The target is the response regulatory domain of the transcriptional regulatory protein AruR from Pseudomonas aeruginosa.

Target sequence: RVLVVDDDPVIRELLQAYLGEEGYDVLCAGNAEQAEACLAECAHLGQPVELVLLDIRLPGKDGLTLTRELRVRSEVGIILITGRNDEIDRIVGLECGADDYVIKPLNPRELVSRAKNLI

Starting sequence of the 68-residue minibinder: NPPSKKYVDPDDPDYAEKRAERDAFIEALREKKRNGEPFTDEEKETLYLYMGGNYEFAMIFLRKLQNQ

Modelled complex:
């Protein structure tokens, strides 16, 4: 089970469709609060999220803050979704506990390859 | 190298405007599908450009639109 966290609905739909065709069970969240609620719900139902694809640039609580908070209480796989100009944030994200990152515009084959290495 | 002409780049100073333009284009395609209208070749090409010029993303997103 994969959780996609990005405020852009086109990105969420695109990743849901692509990863769904690759055989993943995909959930989406538009901000950190929705992501946290989804993680808690899945754990409660005994269907834990195994991988989070997490955009650094979220409204409200940003993706670096969410990464740090998730790593305190979970070993869930975290791949950061970053922009071209986010070089420092990529380094900080890995130090906060993210397992990997990808750079927008997304490459679907690269994304699946990195996801497979973590699951 | 820059992304495609239509890729909505989060680092673009006009990001909000360009994102809204993309979203309106996609909603227009959803409306055409609801009305049973086929997508033109020009519309498919524009979608391809919005998907960053990535054929796999464009084809999957197009298939999703056509199957909804």
């Amino acid at each position: 089970r994969v959780l996609v966290v990005d405020d852009d609905p086109v990105i969420r739909e695109l990743l849901q469709a692509y990863l769904g065709e690759e055989g993943y069970d995909v959930l989406c969240a538009g901000n950190a609060e929705q992501a946290e609620a989804c993680l808690a719900e899945c754990a409660h139902l005994g269907q834990p999220v195994e991988l989070v694809l997490l955009d650094i640039r979220l409204p409200g609580k940003d993706g670096l803050t969410l990464t740090r908070e998730l790593r305190v209480r979970s070993e869930v796989g975290i791949i950061l979704i970053t922009g071209r100009n986010d070089e420092i944030d990529r380094i900080v994200g890995l130090e906060c506990g993210a397992d990997d990152y990808v750079i927008k515009p997304l490459n679907p084959r690269e994304l699946v390859s990195r996801a497979k290495n973590l699951i | 190298n820059p992304p495609s002409k239509k890729y909505v780049d989060p680092d673009d100073p006009d990001y909000a405007e360009k994102r809204a333009e993309r979203d309106a284009f996609i909603e227009a395609l959803r409306e055409k599908k609801r009305n049973g209208e086929p997508f033109t070749d020009e519309e498919k090409e524009t979608l391809y450009l919005y998907m960053g010029g990535n054929y796999e993303f464009a084809m999957i997103f197009l298939r999703k639109l056509q199957n909804q």

All structures here are computed, and every effect on binding is a prediction rather than a measurement.

The predicted change in binding for the binder mutations P2E/M51Y is a decrease. In the starting design, which serves as the parent sequence until a variant improves on it, loop residue P2 has no lasting contact, while M51 in helix 2 rests against target L14. The variant cannot be placed reliably on the target. A rigid, hydroxyl-bearing ring may fit beside the leucine less well than flexible methionine, though the glutamate could share the blame.

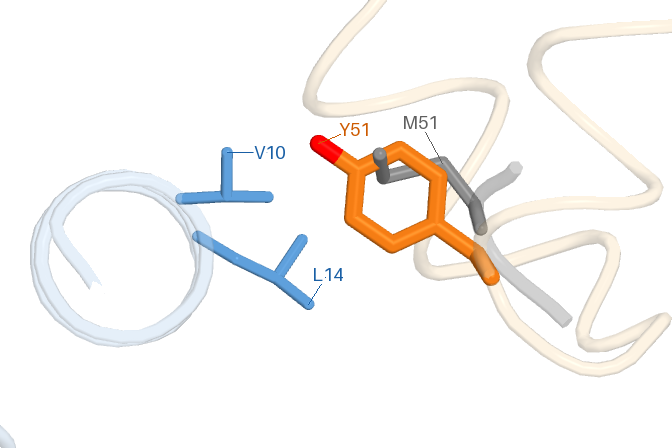
M51Y is shown near target V10 and L14, with the old side chain in gray, the new one in orange and target residues in blue. The close-ups each come from a single predicted structure, whose polar contacts are dashed; only those that persist from model to model count as bonds in the text.

I26K/F61Y yields a binder expected to grip the target far less firmly than the parent sequence does. I26 in helix 1 normally covers target V10, and F61 in helix 3 lies against target E13 and L14. No dependable bound arrangement emerges for the variant. Both mutations bring polar groups to a largely nonpolar patch, where they might lose water without finding a partner.

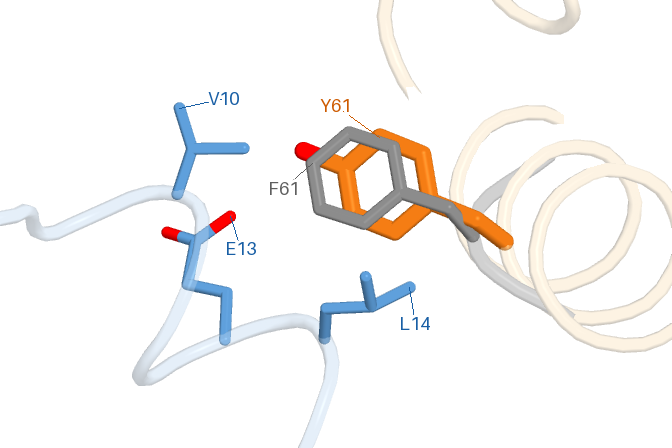
F61Y is shown with target V10, E13 and L14, with the variant laid onto the parent's pose.

The modelled interface after N1G/D11N is about as stable as before, and the parent sequence is kept. Binder N1 only grazes target R84, and glycine there holds no contact. Loop residue D11 forms a salt bridge with target R57 and both touches and hydrogen-bonds to target N85, but sits near the like charge of target D86. Asparagine makes only a hydrogen bond to that arginine, so lost attraction may be offset by relief from repulsion.

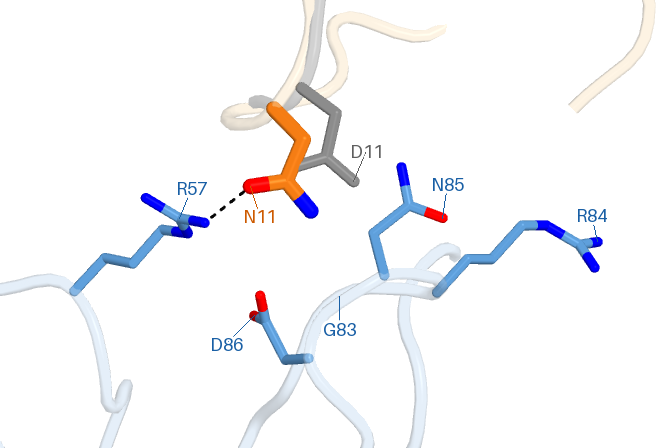
D11N is shown with target R57 and the loop from G83 to D86.

With E56I/F61S in place, the target is predicted to be engaged far worse than by the parent sequence. E56 in helix 3 lies against target P108 and R109 and pairs with the arginine's charge, which isoleucine cannot do. Serine at binder position 61 offers little to cover target L14. Either loss could matter, and the variant's placement is too uncertain to tell them apart.

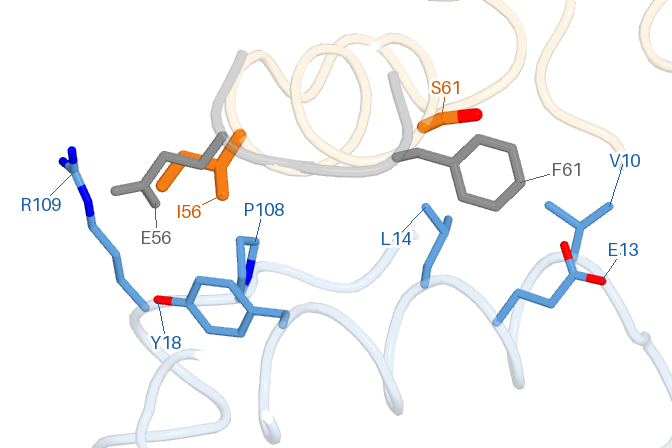
E56I/F61S is shown with target residues including E13, L14, P108 and R109.

With Y7V/Y15R applied, computed binding is reduced. In the parent, loop residue Y7 leans on target P105, while Y15 in helix 1 scarcely reaches target D8. Aromatic rings stack well on proline, and valine may be too short to do the same job, but the variant gives no trustworthy complex in which to check this.

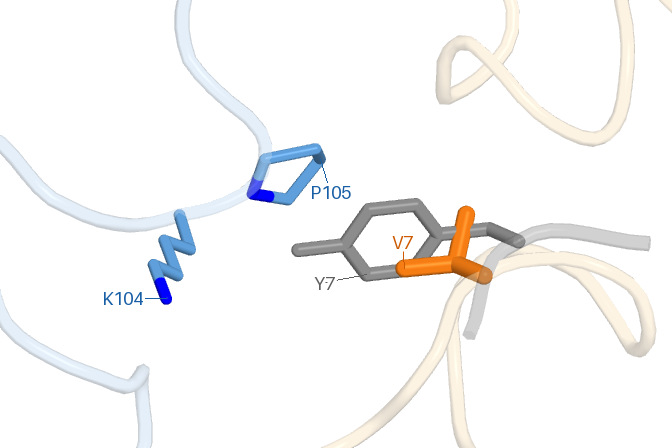
Y7V is shown beside target K104 and P105.

Here R22Y/R30Y lowers predicted binding. Both arginines project from binder helix 1: R22 forms a salt bridge with target D8 and touches target V10, and R30 pairs with target E13. The variant's own contacts are uncertain, but neutral tyrosines cannot replace either ion pair, which suggests that this acidic stretch favors positive partners.

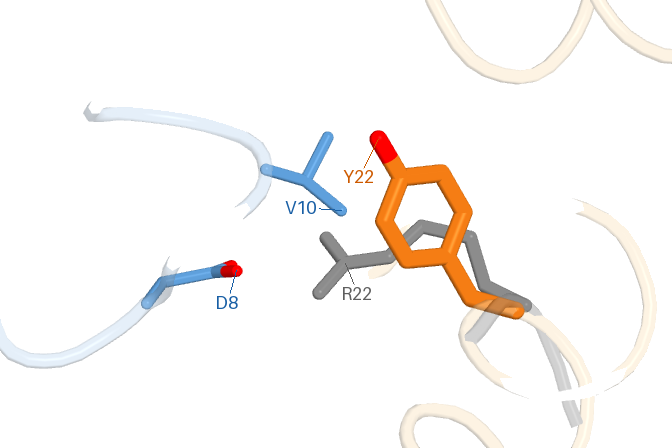
R22Y is shown with target D8 and V10, with the variant superimposed on the parent's pose.

For P10S/Y15F, the predicted change in binding is essentially none, and neither mutation is carried forward. The backbone hydrogen bond from binder loop residue P10 to target R57 fades to a glancing contact with serine. Binder position 15 loses its faint touch on target D8, while binder Y7 gains contact with target K104. These small shifts may cancel, or each may matter little.

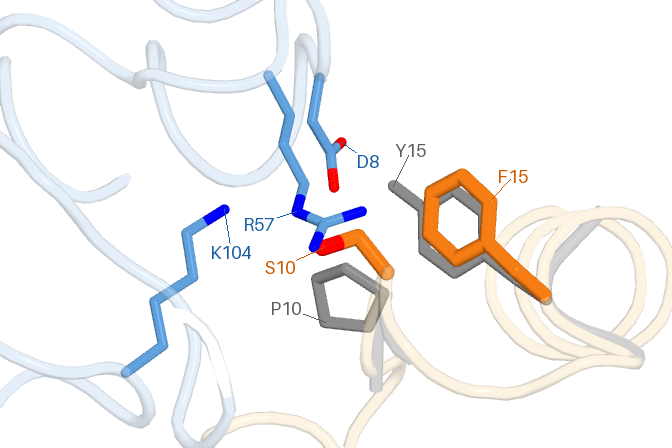
P10S/Y15F is shown with target D8, R57 and K104.

N1G/K64N yields a binder predicted to grip the target more firmly, and it becomes the parent sequence. K64 in helix 3 only brushes target E13, Q16 and A17. The shorter asparagine hydrogen-bonds to that glutamate and settles against the alanine, and binder Q68 gains its own hydrogen bond to target E13. Since G1 has no lasting contact and also appeared in a neutral variant, position 64 is the likelier source of the gain, although it is not tested alone.

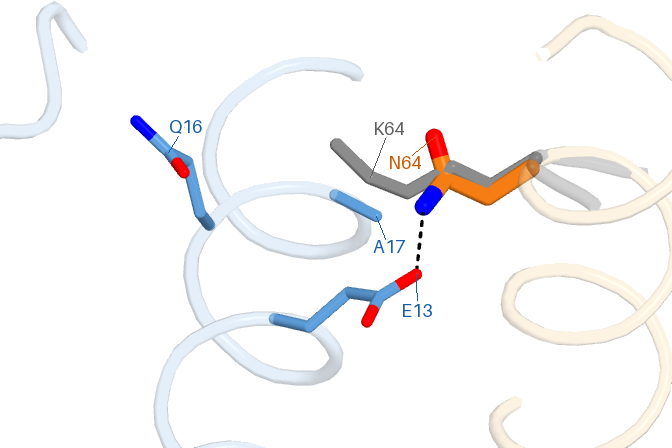
K64N is shown with target E13, Q16 and A17.

The interface after G1D/I60M is predicted to be far less stable. Binder G1 has no regular partner, whereas I60 in helix 3 fits against target A17, Y18 and E21. The variant finds no convincing position on the target. A longer side chain at position 60 may be hard to accommodate, but the new charge at the binder's N-terminus could also contribute.

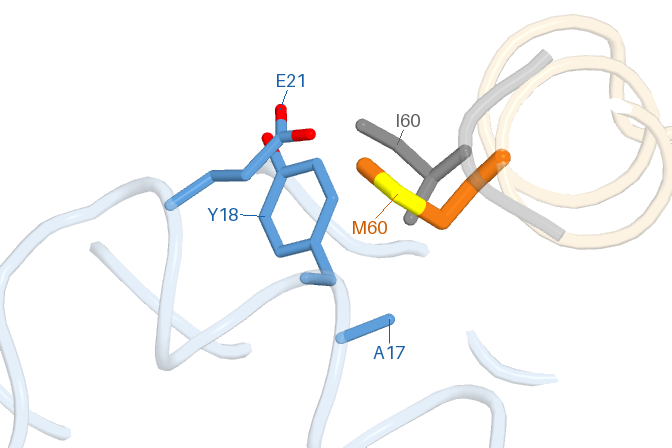
I60M is shown with target A17, Y18 and E21.

With R19V/F57M in place, the modelled binder engages the target worse than the parent sequence does. R19 in helix 1 holds target D7 by a salt bridge and a hydrogen bond to its backbone, and lies against target D8; valine does none of this. F57 in helix 3 spans target L14, Y18, L106, N107 and P108, and methionine lets go of the tyrosine and asparagine. The hydrogen bonds from binder P10 to target R57 and from binder D11 to the backbone of target N85 also vanish. Binder D23 no longer sits near the like charge of target D8, but that relief apparently does not cover the losses.

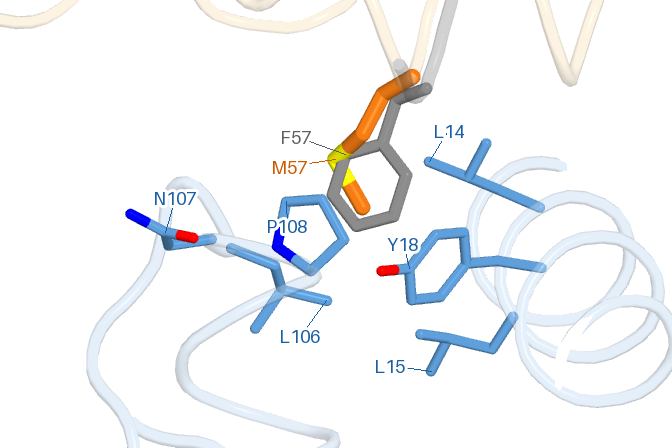
F57M is shown among target L14, L15, Y18, L106, N107 and P108.

With P2N/I60M applied, binding is expected to be reduced. Binder position 2 makes no consistent contact before or after. M60 meets target A17, Y18 and E21 just as isoleucine does, but binder N64, a helical turn away, no longer rests on the alanine. The contacts explain little else. Both variants carrying M60 fare worse, hinting that it disturbs the seating of helix 3.

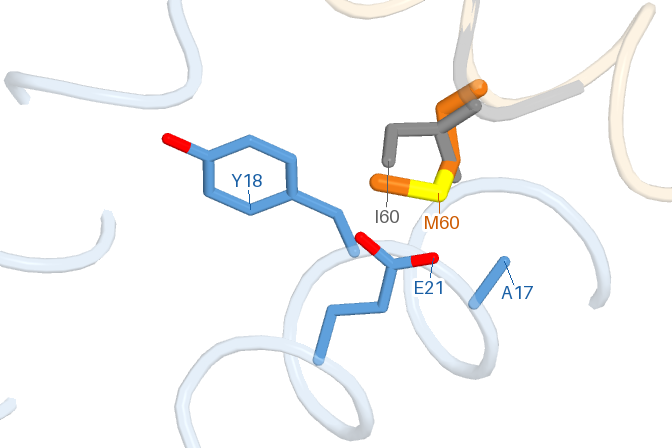
I60M in this variant is shown beside target A17, Y18 and E21.

Here P2D/N64I lowers computed binding. Binder position 2 again has no stable partner. I64 touches target E13 and A17 but cannot donate a hydrogen bond to the glutamate, suggesting that contact alone is a poor substitute for the amide. Elsewhere, binder D11 loses its hold on target N85 and binder I60 parts from target E21, so the cost may be spread across the interface.

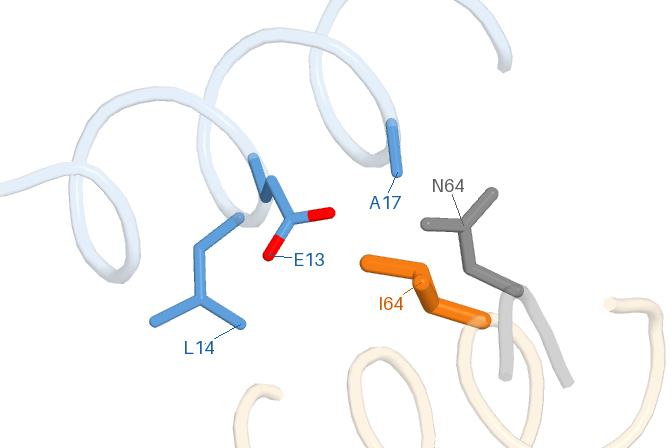
N64I is shown with target E13, L14 and A17.

The predicted change in binding for N54L/I60W is a large decrease. In the parent, N54 in the loop before helix 3 touches target P108, and I60 faces the target helix around A17 and Y18. The variant has no reliable bound structure. Crowding by the bulky tryptophan is a reasonable inference, though the leucine's effect cannot be separated from it.

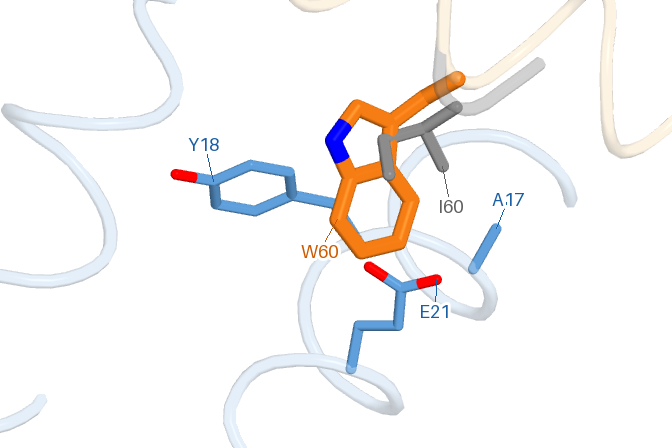
I60W is shown with target A17, Y18 and E21.

D23E/N64E yields a binder expected to hold the target less firmly than the parent sequence does. D23 in helix 1 already lies near the negative charge of target D8, and glutamate preserves that mismatch. Binder E64 still touches target A17, but now presents a carboxylate to target E13 where there was a hydrogen bond. Trading attraction for repulsion could account for the decline.

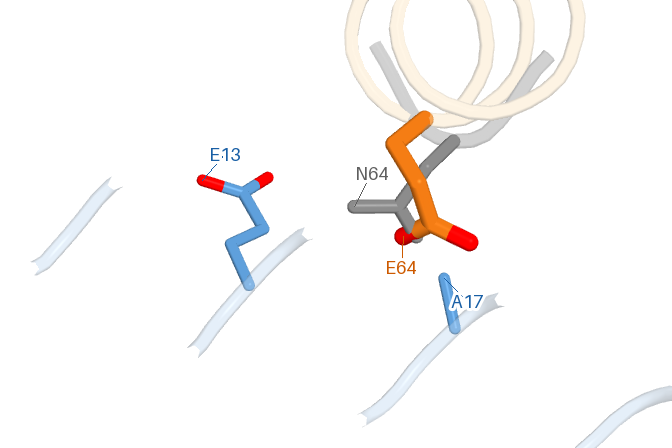
N64E is shown beside target E13 and A17.

After P3Y/R22I, the computed interface is much less stable. In the current parent, loop residue P3 rests on target P105, and R22 contacts both target D8 and V10. Arginine suits that pair, offering a charged tip to the acid and an aliphatic stem to the valine, whereas isoleucine offers only nonpolar surface. With the variant's placement unresolved, an effect of the larger residue at position 3 remains possible.

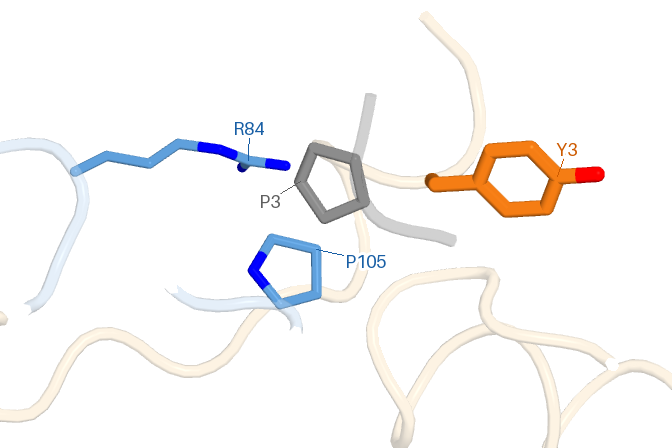
P3Y is shown with target R84 and P105.

With R22K/E56K in place, predicted engagement of the target is far worse than with the parent sequence, and no credible complex results. Lysine at binder position 22 keeps the charge that complements target D8, but lacks arginine's reach and forked hydrogen-bonding group. At binder position 56, it replaces the salt-bridge partner of target R109 with a like charge. The reversal is chemically the harsher change, though neither is isolated.

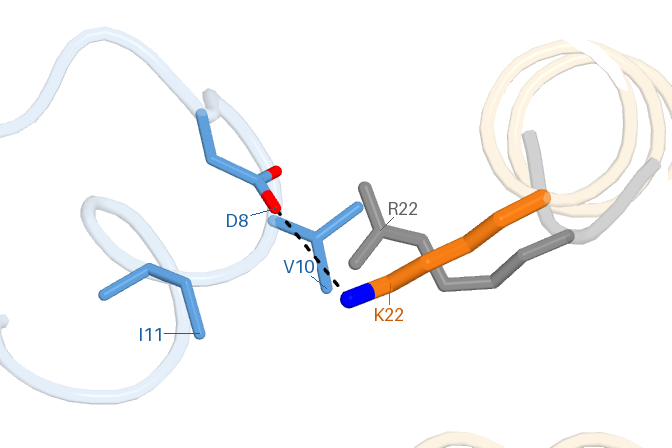
R22K is shown with target D8, V10 and I11.

With I60A/F61M applied, predicted binding is greatly enhanced, and this variant becomes the parent sequence. Binder A60 touches only target Y18, giving up A17 and E21, while binder M61 keeps target E13 and L14 but leaves V10. Binder P10 loses its backbone hydrogen bond to target R57, and binder D11 is no longer close to the like charge of target D86. These changes, mostly losses, do not explain the gain. A smaller residue beside a more flexible one may let helix 3 seat more comfortably, which would fit the poor results with methionine and tryptophan at position 60, but the credit belongs to the pair.

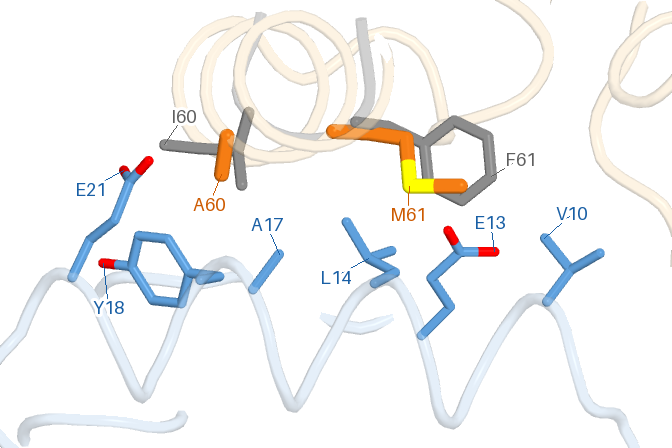
I60A/F61M is shown with target V10, E13, L14, A17, Y18 and E21.

Here G1N/R22P sharply lowers predicted binding. Binder G1 has no persistent contact to lose, but replacing R22 removes the side chain that serves target D8 and V10. Proline also lacks a backbone amide hydrogen and may distort helix 1. The variant cannot be positioned with any certainty, so both explanations remain inferences.

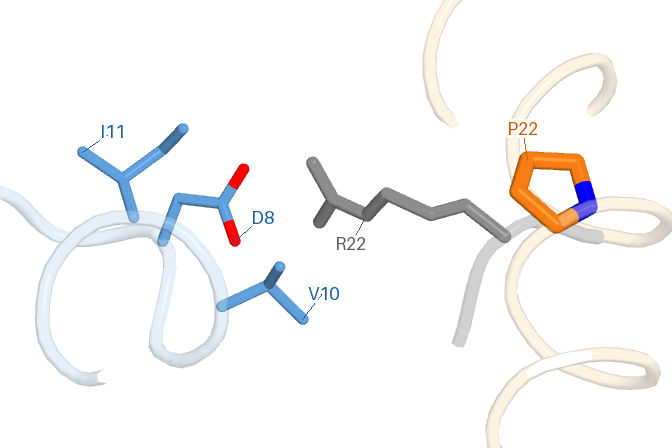
R22P is shown with target D8, V10 and I11, with the variant overlaid on the parent's pose.

For D11K/N54T, the computed change in binding is a decrease. Binder K11 forms a salt bridge with target D86, at the price of the aspartate's links to target R57 and N85. Binder T54 touches target P108 as asparagine does. New contacts from binder P3 to target R84 and from binder E56 to target Y18 do not rescue the variant. The exchange of partners at position 11 looks like the costly step, although threonine may play a part.

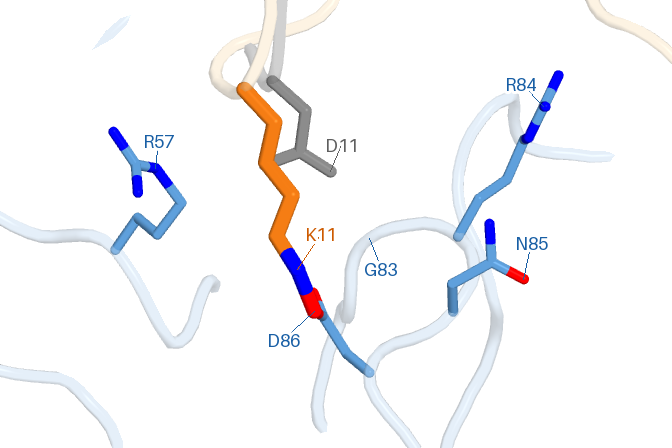
D11K is shown with target R57, G83, R84, N85 and D86.

The best design in the series carries N1G/I60A/F61M/K64N. It is predicted to bind far better than the starting design, and its interface is modelled with confidence.

Its sequence is: GPPSKKYVDPDDPDYAEKRAERDAFIEALREKKRNGEPFTDEEKETLYLYMGGNYEFAMAMLRNLQNQ

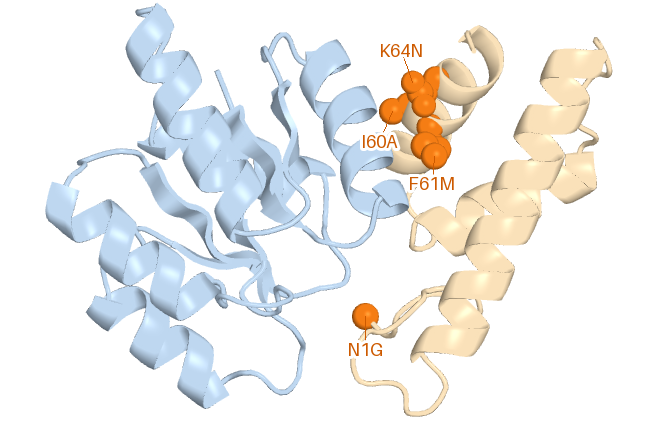
The whole final complex is shown with the target in pale blue, the binder in pale orange and the side chains that differ from the start as orange spheres.

The predictions favor a binder that covers the target's nonpolar surface without crowding it. Binder F57 lies at the center, reaching target L14, L15, Y18 and L106 to P108. Around it, binder M51 and M61 cover target L14, I26 covers target V10, Y7 rests on target P105 and N54 on target P108. Facing the target helix, the preferred combination is a small residue at binder position 60 with a flexible, nonpolar one at 61.

Around this core, the models favor complementary charges: binder arginines 19, 22, 30 and 63 for target D7, D8, E13 and E21 respectively, and binder acids 11 and 56 for target R57 and R109. Of these, position 63 is untested, and position 11 appears to tolerate a neutral amide. A short, neutral hydrogen-bond donor suits binder position 64, where it joins Q68 in contacting target E13.

Because the mutations come in pairs, the features to avoid are inferred from the company they keep. Weaker predicted binding accompanies long or bulky residues at binder position 60, polar groups at 26, 51 or 61, loss of the aromatic ring at 7 or 57, positive charge at 11 or 56, and an acidic or purely nonpolar residue at 64. It also accompanies every tested replacement of the helix 1 arginines at 19, 22 and 30.